# Substitutions in a minibinder against a FlgD Ig-like domain

A surface made of β-strands and loops poses a double chemical problem. Its backbone groups need hydrogen-bond partners if they are to give up water, while its nonpolar side chains need neighbors of a matching shape. A binder has to supply both at once.

The target here is a FlgD Ig-like domain-containing protein from a Chlorobiaceae bacterium, and the binder is a 77-residue miniprotein. None of these binders has been made or tested, so all structures and binding effects are predictions.

Target sequence: MMSSGSIEVFRGNTWGPFTPTLQYADGTPYVLPVGATVLFTVKDKTDARADDEHARIRKDWSGGVWSLSSSDTDIPAGVYAYDIKIIGDGIELNSASGVFVVHRRITIRDANV

Starting binder: SLNSPAFQRLLKLAKKVPDEDMREFVRLVAEGRFDEAQKVLEKLQKKFPGNERVRGIVIIKIPLQNGTVFYLLYVPN

Predicted structure:
């Protein structure tokens, strides 16, 4: 059984931006369908239900750039489950799940200038 | 993509780490051979355990149900 690689962030830090590379199994570049959206979902491991009402993070990406804001990652430190899903042009594909780790930050203060 | 900020940071790091395994890693990433690149990365990180930029390189593999794969490359500043 295959799993997705771990993602790790400090609570409240930005993550990305990334431009991930998408490939077929043989390494050939795979181009997302025009208008496709990548749905990113993070849930408590014990609450990975079908509906997304209890998700800790829900982020939709179009145009191939993946990022999370400081407000997106401002969730309690801990270990969560994540996956992605591609939707568009008659395609609906989920990834294997992976672990999303939120680390406690040492510097909590915001810039005061 | 070869124009990505992560790949450009990798090229800069490779100039500072003149090593055959680093050159191989750069080549594999440039060719999109990320599973092979991951094996070389593990070797590099054992070879240079005190280099925090080398230690901080991460490849994240996210396979989809149809057998396609997203790869994310992170290279520290």
């Amino acid at each position: 059984m295959m799993s997705s690689g771990s993602i790790e962030v400090f609570r409240g830090n930005t993550w990305g931006p990334f431009t991930p590379t998408l490939q077929y199994a043989d390494g050939t570049p795979y181009v997302l369908p025009v208008g496709a959206t990548v749905l990113f979902t993070v849930k408590d491991k014990t609450d990975a239900r079908a509906d997304d009402e209890h998700a800790r993070i829900r982020k939709d990406w179009s145009g191939g750039v993946w990022s999370l804001s400081s407000s997106d990652t401002d969730i309690p430190a801990g270990v969560y489950a994540y996956d992605i899903k591609i939707i568009g042009d008659g395609i609906e594909l989920n990834s294997a799940s992976g672990v999303f780790v939120v680390h406690r930050r040492i510097t909590i203060r915001d810039a005061n200038v | 993509s070869l124009n990505s900020p992560a790949f450009q940071r990798l090229l800069k790091l490779a100039k500072k780490v003149p090593d055959e395994d680093m050159r191989e890693f750069v080549r594999l990433v440039a060719e999109g051979r990320f599973d092979e690149a991951q094996k070389v990365l593990e070797k590099l990180q054992k070879k240079f355990p005190g280099n925090e930029r080398v230690r901080g390189i991460v490849i994240i593999k996210i396979p989809l149900q149809n057998g396609t794969v997203f790869y994310l490359l992170y290279v520290p500043n």

The binder meets the target mainly through two strands and the loop between them. Each design is compared with the parent sequence, meaning the best one so far.

## L72Q

Can glutamine replace Leu72, which sits on the binder's second strand against the target's Trp15, Phe18, Pro20 and Trp66? The substitution is predicted to destabilize the complex severely. The binder adopts another pose, with Gln72 against the target's Ala96. A polar amide is probably a poor partner for the rings that leucine covered.

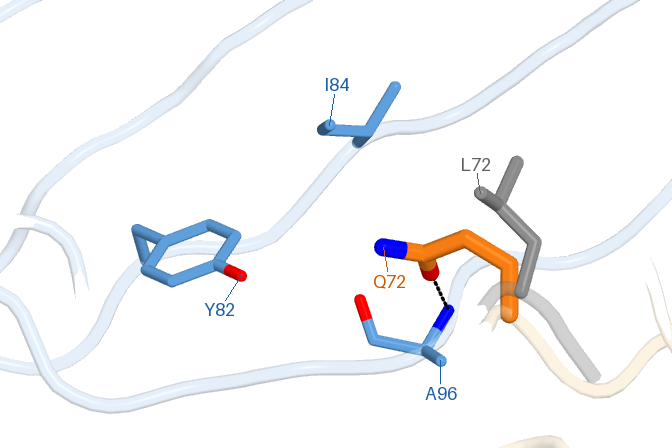
L72Q near target Tyr82, Ile84 and Ala96, with the old binder laid onto the new pose; the old side chain is gray, the new one orange and target residues blue. In every panel, a dashed line is a polar contact in that particular model; a bond that most other predictions lack is treated as absent in the text.

## L64R

On the binder's first strand, Leu64 touches the target's Ile86 and Ser95. What does arginine do here? It is predicted to destabilize the complex. The binding pose changes, and Arg64 finds no lasting contact, perhaps because its charge is costly to bury beside isoleucine.

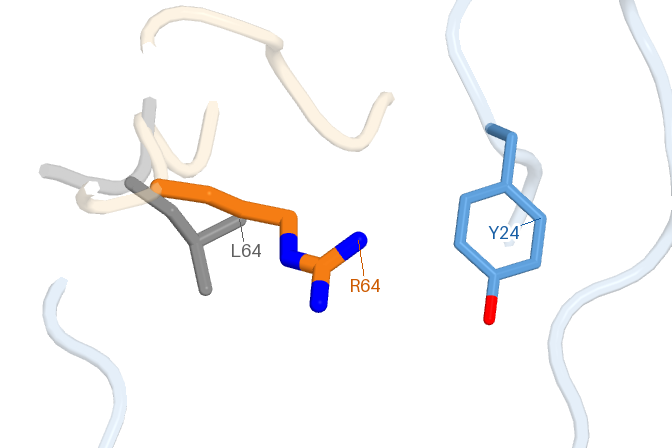
L64R and target Tyr24, with the old binder overlaid on the new pose.

## Q65M

Binder Gln65 rests against the target's Asn94 and hydrogen-bonds with it, backbone to backbone. How does methionine compare? Predicted stability is essentially unchanged, and the parent stays. Met65 keeps the backbone bond and now touches the target's Met2 and Ala96. That bond needs no particular side chain, which may explain the tolerance.

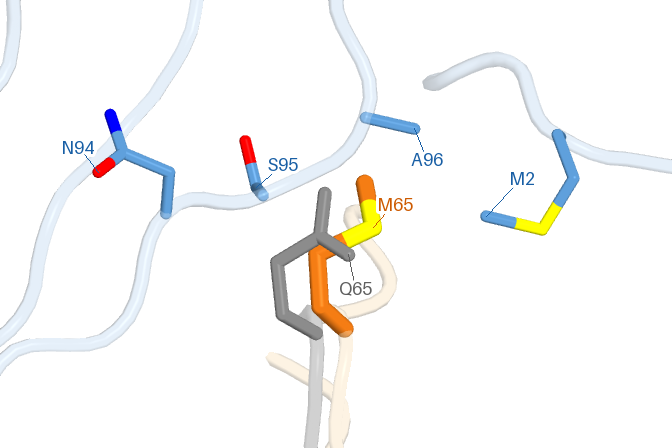
Q65M beside target Met2, Asn94, Ser95 and Ala96.

## L64A

What if Leu64, the binder's contact with target Ile86 and Ser95, shrinks to alanine? A large destabilization is predicted. The binder sits differently, with Ala64 touching the target's Leu93. Together with the arginine result, this suggests that the position needs nonpolar bulk, more than a methyl group provides.

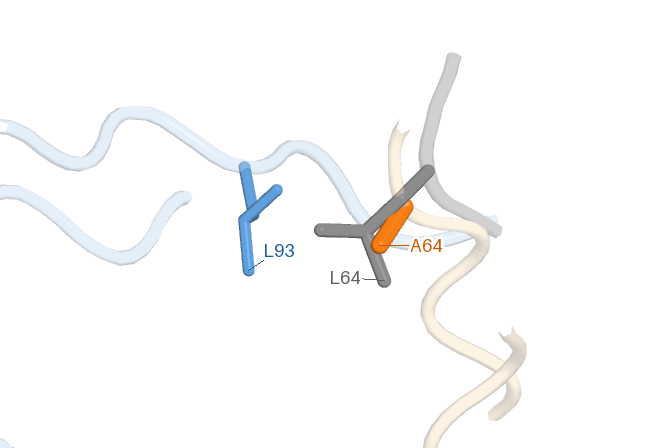
L64A and target Leu93, with the old binder overlaid on the new pose.

## Q8E/T68I/F70L

Binder Gln8, in the first helix, has no steady contact with the target. On the second strand, Thr68 touches the target's Gln23, Tyr24 and Tyr30, and Phe70 meets its Pro20, Leu22, Trp66, Ile84 and Ile86. How do glutamate, isoleucine and leucine fare in their places? Together they are predicted to stabilize the complex, and this design becomes the parent sequence.

Ile68 lies against target Tyr24 and Tyr30, Leu70 touches Pro20, Leu22 and Ile84, and Glu8 makes no lasting contact. Isoleucine may suit the tyrosine rings better than threonine, and leucine may fit more easily than a rigid ring, but the credit cannot be divided among the three.

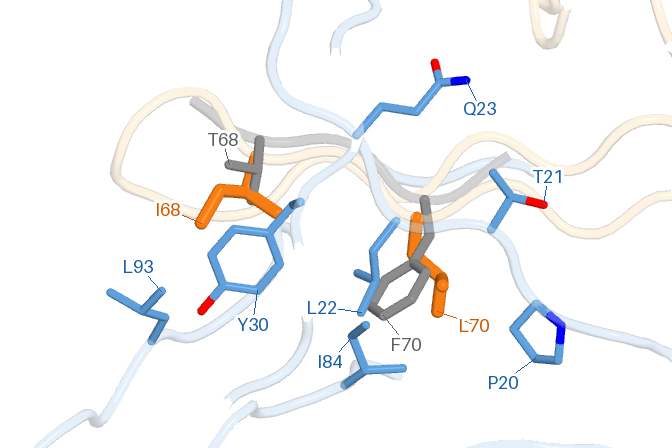
F70L and T68I among target Pro20, Thr21, Leu22, Gln23, Tyr30, Ile84 and Leu93.

## G32A/I62M/L72I

The backbone of binder Gly32, in a loop, hydrogen-bonds to target Gln23. Ile62, on the first strand, touches the target's Ser4, Tyr82 and Ile84, while Leu72 now covers its Trp15, Phe18 and Pro20. What follows from alanine, methionine and isoleucine at these positions? The prediction is a less stable complex.

Ala32 and Met62 keep the old partners, but Ile72 trades target Trp15 and Pro20 for Trp66. Binder Leu64 also loses target Ile84 and Asn94. Side-chain shape may matter, although no single substitution can be blamed.

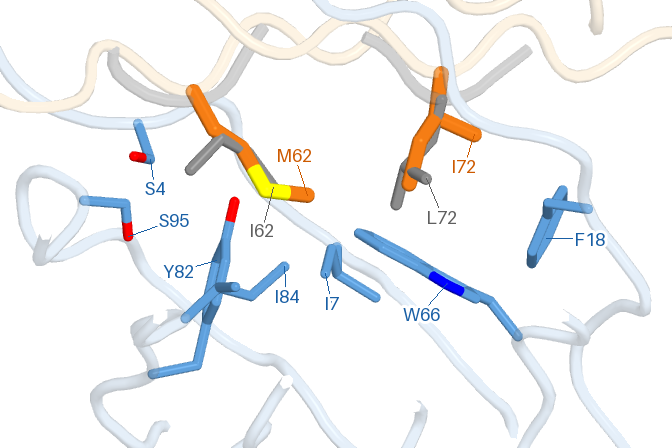
I62M and L72I with target Ser4, Ile7, Phe18, Trp66, Tyr82, Ile84 and Ser95.

## G67I

Gly67, in the loop joining the binder's strands, forms a backbone hydrogen bond with target Ala25. Is there room for isoleucine? This change is predicted to destabilize the complex sharply. In a different pose, Ile67 touches the target's Ile7. Glycine can adopt backbone angles that β-branched residues resist, and the turn may depend on them.

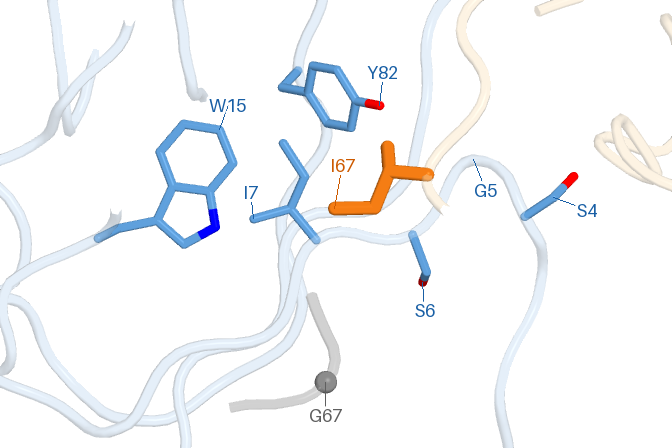
G67I near target Ser4, Gly5, Ser6, Ile7, Trp15 and Tyr82, with the old binder overlaid on the new pose.

## I60V

On the binder's first strand, Ile60 meets the target's Gly5, Ile7 and Trp15. Does trimming it to valine matter? The predicted effect is negligible, so the parent is kept. Val60 reaches the same partners and is likewise β-branched, suggesting that the extra carbon contributes little.

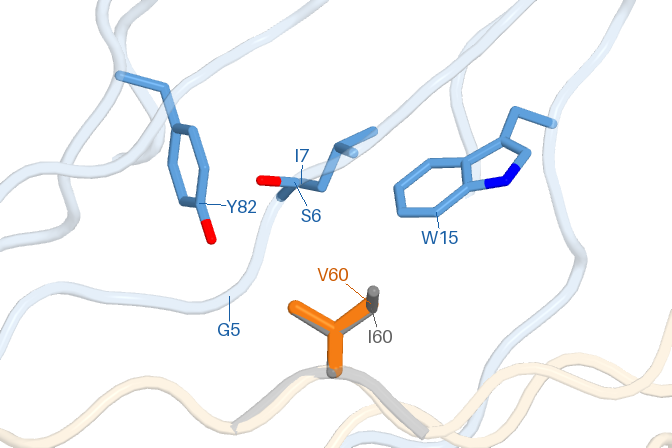
I60V beside target Gly5, Ser6, Ile7, Trp15 and Tyr82.

## L72Q in the Q8E/T68I/F70L background

How does glutamine fare at binder position 72 in this parent, where leucine touches target Trp15, Phe18 and Pro20? It is predicted to destabilize the complex, though less dramatically than in the starting binder. Gln72 retains only the target's Phe18. Lost nonpolar packing is again the likely cost.

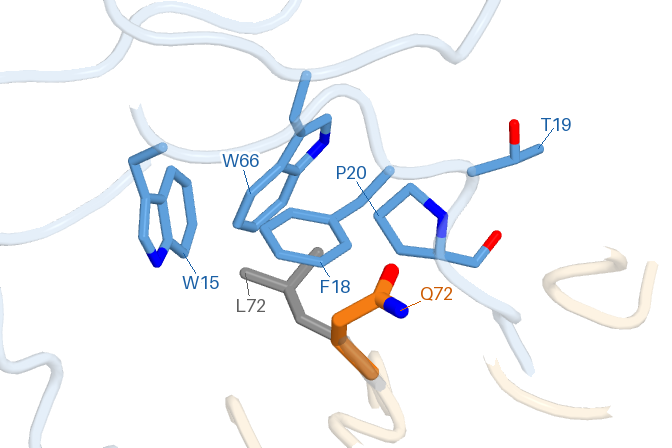
L72Q with target Trp15, Phe18, Thr19, Pro20 and Trp66.

## P18N/L64S/L70F

Pro18, in a binder loop, has no steady target contact. Leu64 now touches the target's Ile84, Ile86, Leu93, Asn94 and Ser95, and Leu70 its Pro20, Leu22 and Ile84. What happens with asparagine, serine and phenylalanine, respectively? The complex is predicted to be far less stable.

The pose shifts, and Asn18 makes no lasting contact. Ser64 only grazes target Asn94 and Ser95, while Phe70 meets Leu22, Trp66 and Ile86. Serine is a plausible culprit given the alanine result, but it is not isolated here.

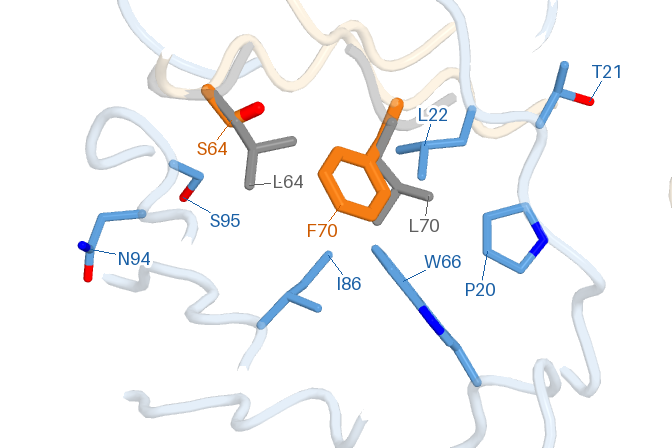
L70F and L64S among target Pro20, Thr21, Leu22, Trp66, Ile86, Asn94 and Ser95.

## E8Q/I62L/L70F

Binder Glu8 has no steady target partner, Ile62 touches target Ser4, Tyr82 and Ile84, and Leu70 touches Pro20, Leu22 and Ile84. What comes of restoring Gln8 and Phe70 while placing leucine at 62? The combination is predicted to destabilize the complex.

Gln8 stays out of contact, Leu62 keeps isoleucine's partners, and Phe70 additionally reaches the target's Val38 and Trp61. Wider contact need not mean a better fit, and these contacts do not explain the loss.

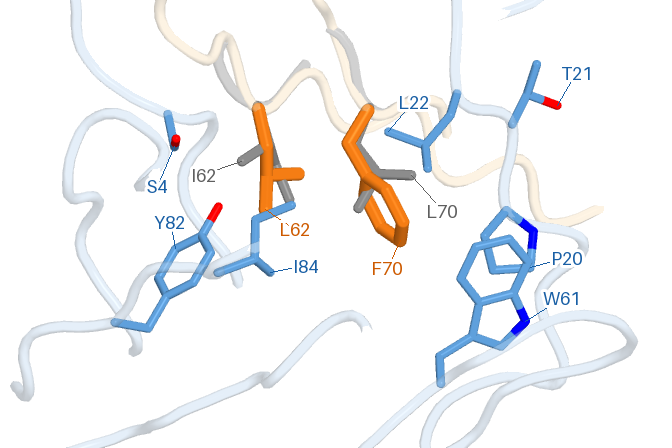
L70F and I62L with target Ser4, Pro20, Thr21, Leu22, Trp61, Tyr82 and Ile84.

## G32L/K61P/P63F

Through their backbones, binder Gly32, Lys61 and Pro63 hydrogen-bond to target Gln23, Gly5 and Ala96, respectively. Pro63 also lies against the target's Met2, Ser3 and Ser4. How do leucine, proline and phenylalanine compare? They are predicted to leave stability about where it was, and the parent stays.

The backbone bonds survive. Leu32 adds contact with target Thr21, Pro61 rests on Gly5, and Phe63 gains a backbone bond to Ser4. Meanwhile, binder Leu64 loses target Ile84, Leu93 and Asn94, so gains and losses may cancel.

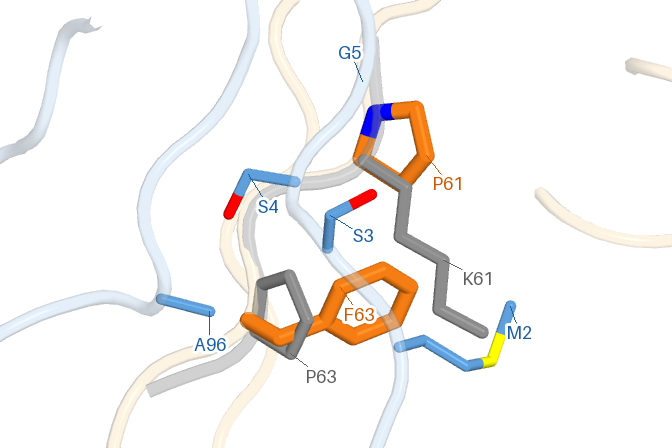
P63F and K61P beside target Met2, Ser3, Ser4, Gly5 and Ala96.

## Y74K

Further along the binder's second strand, Tyr74 touches the target's Gly16 and Phe18. What does lysine do there? Y74K is predicted to stabilize the complex and joins the parent sequence.

Lys74 keeps contact with target Phe18, which binder Val58 and Ile60 now reach too. Lysine's flexible chain may let these neighbors close around the ring while its charge stays in water. Some contacts elsewhere disappear, including that of binder Ile62 with target Tyr82, so the explanation is tentative.

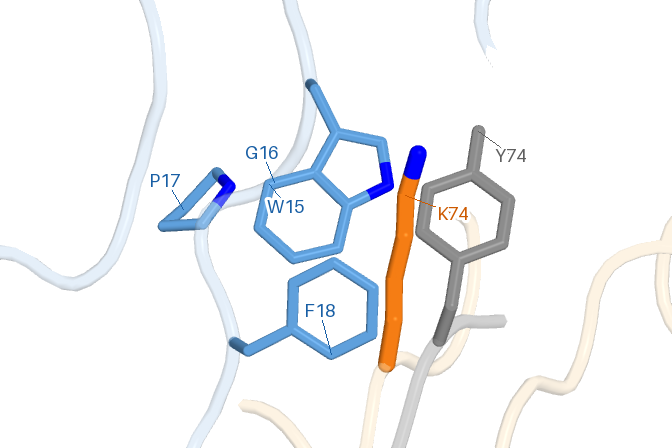
Y74K with target Trp15, Gly16, Pro17 and Phe18.

## I62L

Binder Ile62 now touches target Ser4 and Ile84. Is leucine equivalent when substituted alone? The swap is predicted to destabilize the complex. Leu62 keeps those partners and adds target Tyr82, while binder Val58 loses target Phe18. The contacts give no clear reason, but isoleucine's β-branch may support the strand better, consistent with the earlier designs carrying methionine or leucine here.

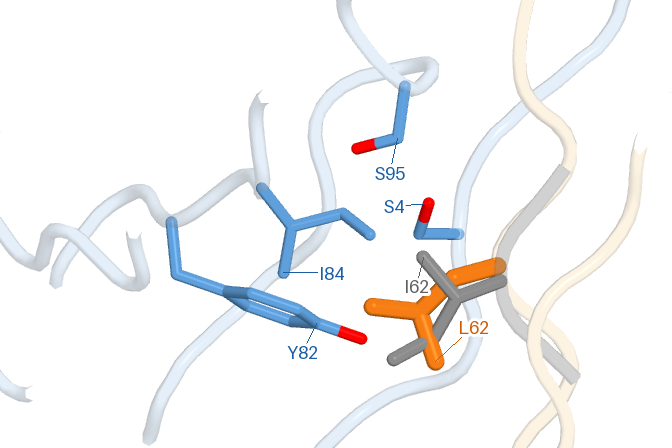
I62L beside target Ser4, Tyr82, Ile84 and Ser95.

## G67F/L70N/Y71R

Binder Gly67 and Tyr71 make backbone bonds with target Ala25 and Thr21. Tyr71 also touches the target's Gln23, and Leu70 its Pro20, Leu22 and Trp66. What is the effect of Phe67, Asn70 and Arg71? A steep loss of stability is predicted.

The binder takes another pose, in which Phe67 lacks a steady partner, Asn70 hydrogen-bonds to target Tyr82 and Arg71 to target Ser4. Losing either the turn's glycine or the nonpolar leucine could contribute.

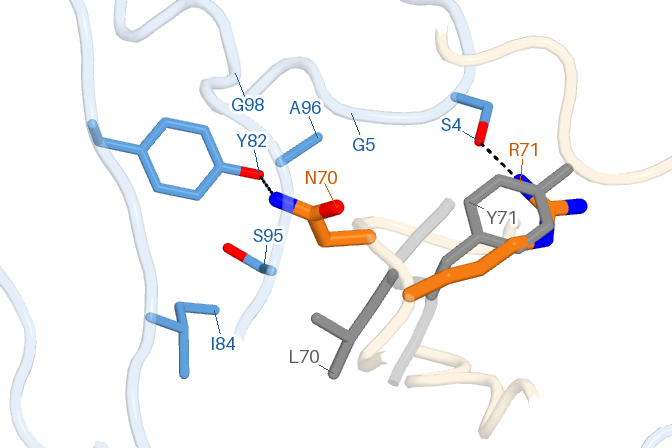
L70N and Y71R near target Ser4, Gly5, Tyr82, Ile84, Ser95, Ala96 and Gly98, with the old binder overlaid on the new pose.

## V58I/I68E/Y71A

Val58, on the binder's first strand, touches target Phe18. Ile68 covers the target's Tyr24 and Tyr30, and Tyr71 rests on its Gln23 while bonding to the backbone of its Thr21. How do isoleucine, glutamate and alanine fare in these places? They are predicted to destabilize the complex greatly.

In the resulting new pose, Ile58 meets target Tyr24, Glu68 hydrogen-bonds to Ser6, and Ala71 merely brushes Met2 and Asn94 to Ala96. A charge facing the target's tyrosines and the loss of the binder's ring at 71 are both possible causes.

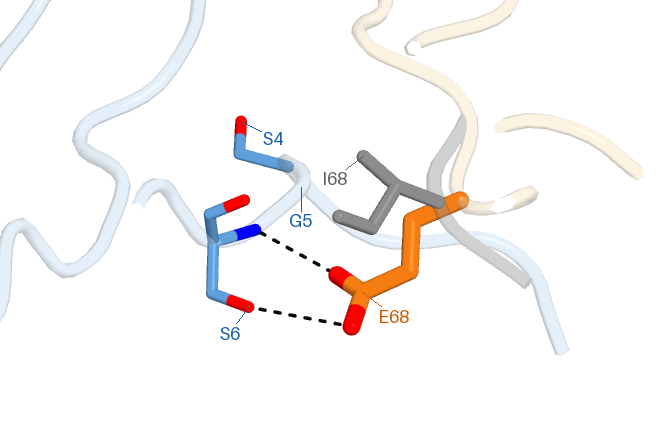
I68E near target Ser4, Gly5 and Ser6, with the old binder overlaid on the new pose.

## Q8E/T68I/F70L/Y74K

The best design carries these four substitutions. Its complex is predicted to be far more stable than the starting one, with a confidently modelled interface.

Final binder: SLNSPAFERLLKLAKKVPDEDMREFVRLVAEGRFDEAQKVLEKLQKKFPGNERVRGIVIIKIPLQNGIVLYLLKVPN

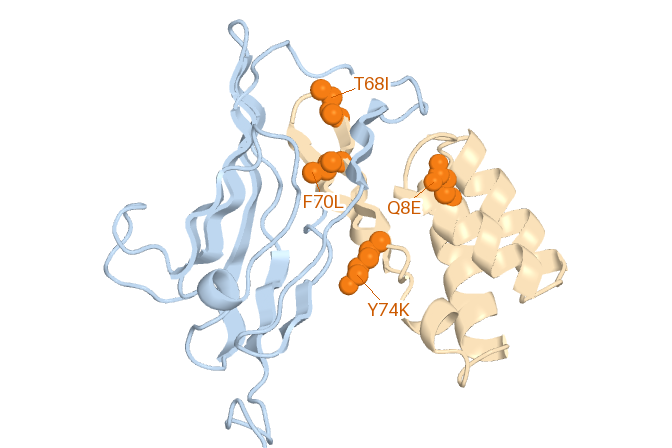
The whole final complex, with the target pale blue, the binder pale orange and side chains that differ from the start as orange spheres.

## What this target wants from a binder

The predictions favor two binder strands that pair with the target's backbone. Binder residues 61, 63 and 65 bond to target Gly5, Ala96 and Asn94, while 69, 71 and 73 bond to target Gln23, Thr21 and Thr19. Between the strands, glycine is favored at 67, where it bonds to target Ala25.

The side chains that carry the modelled interface are mostly aliphatic: Ile62 against target Ile84, Leu64 by Ser95, Ile68 on Tyr24 and Tyr30, and Leu70 and Leu72 over the patch formed by Phe18, Pro20, Leu22 and Trp66. Binder Val58, Ile60 and Lys74 gather around target Phe18, and lysine is preferred to tyrosine at 74. Valine at 60 and methionine at 65 appear tolerated.

The predictions argue against small or charged residues at binder position 64, glutamine at 72, leucine at 62 and bulk at 67. Polar residues at 68 and 70 and replacements for Tyr71 also look risky, though that evidence comes only from combined substitutions.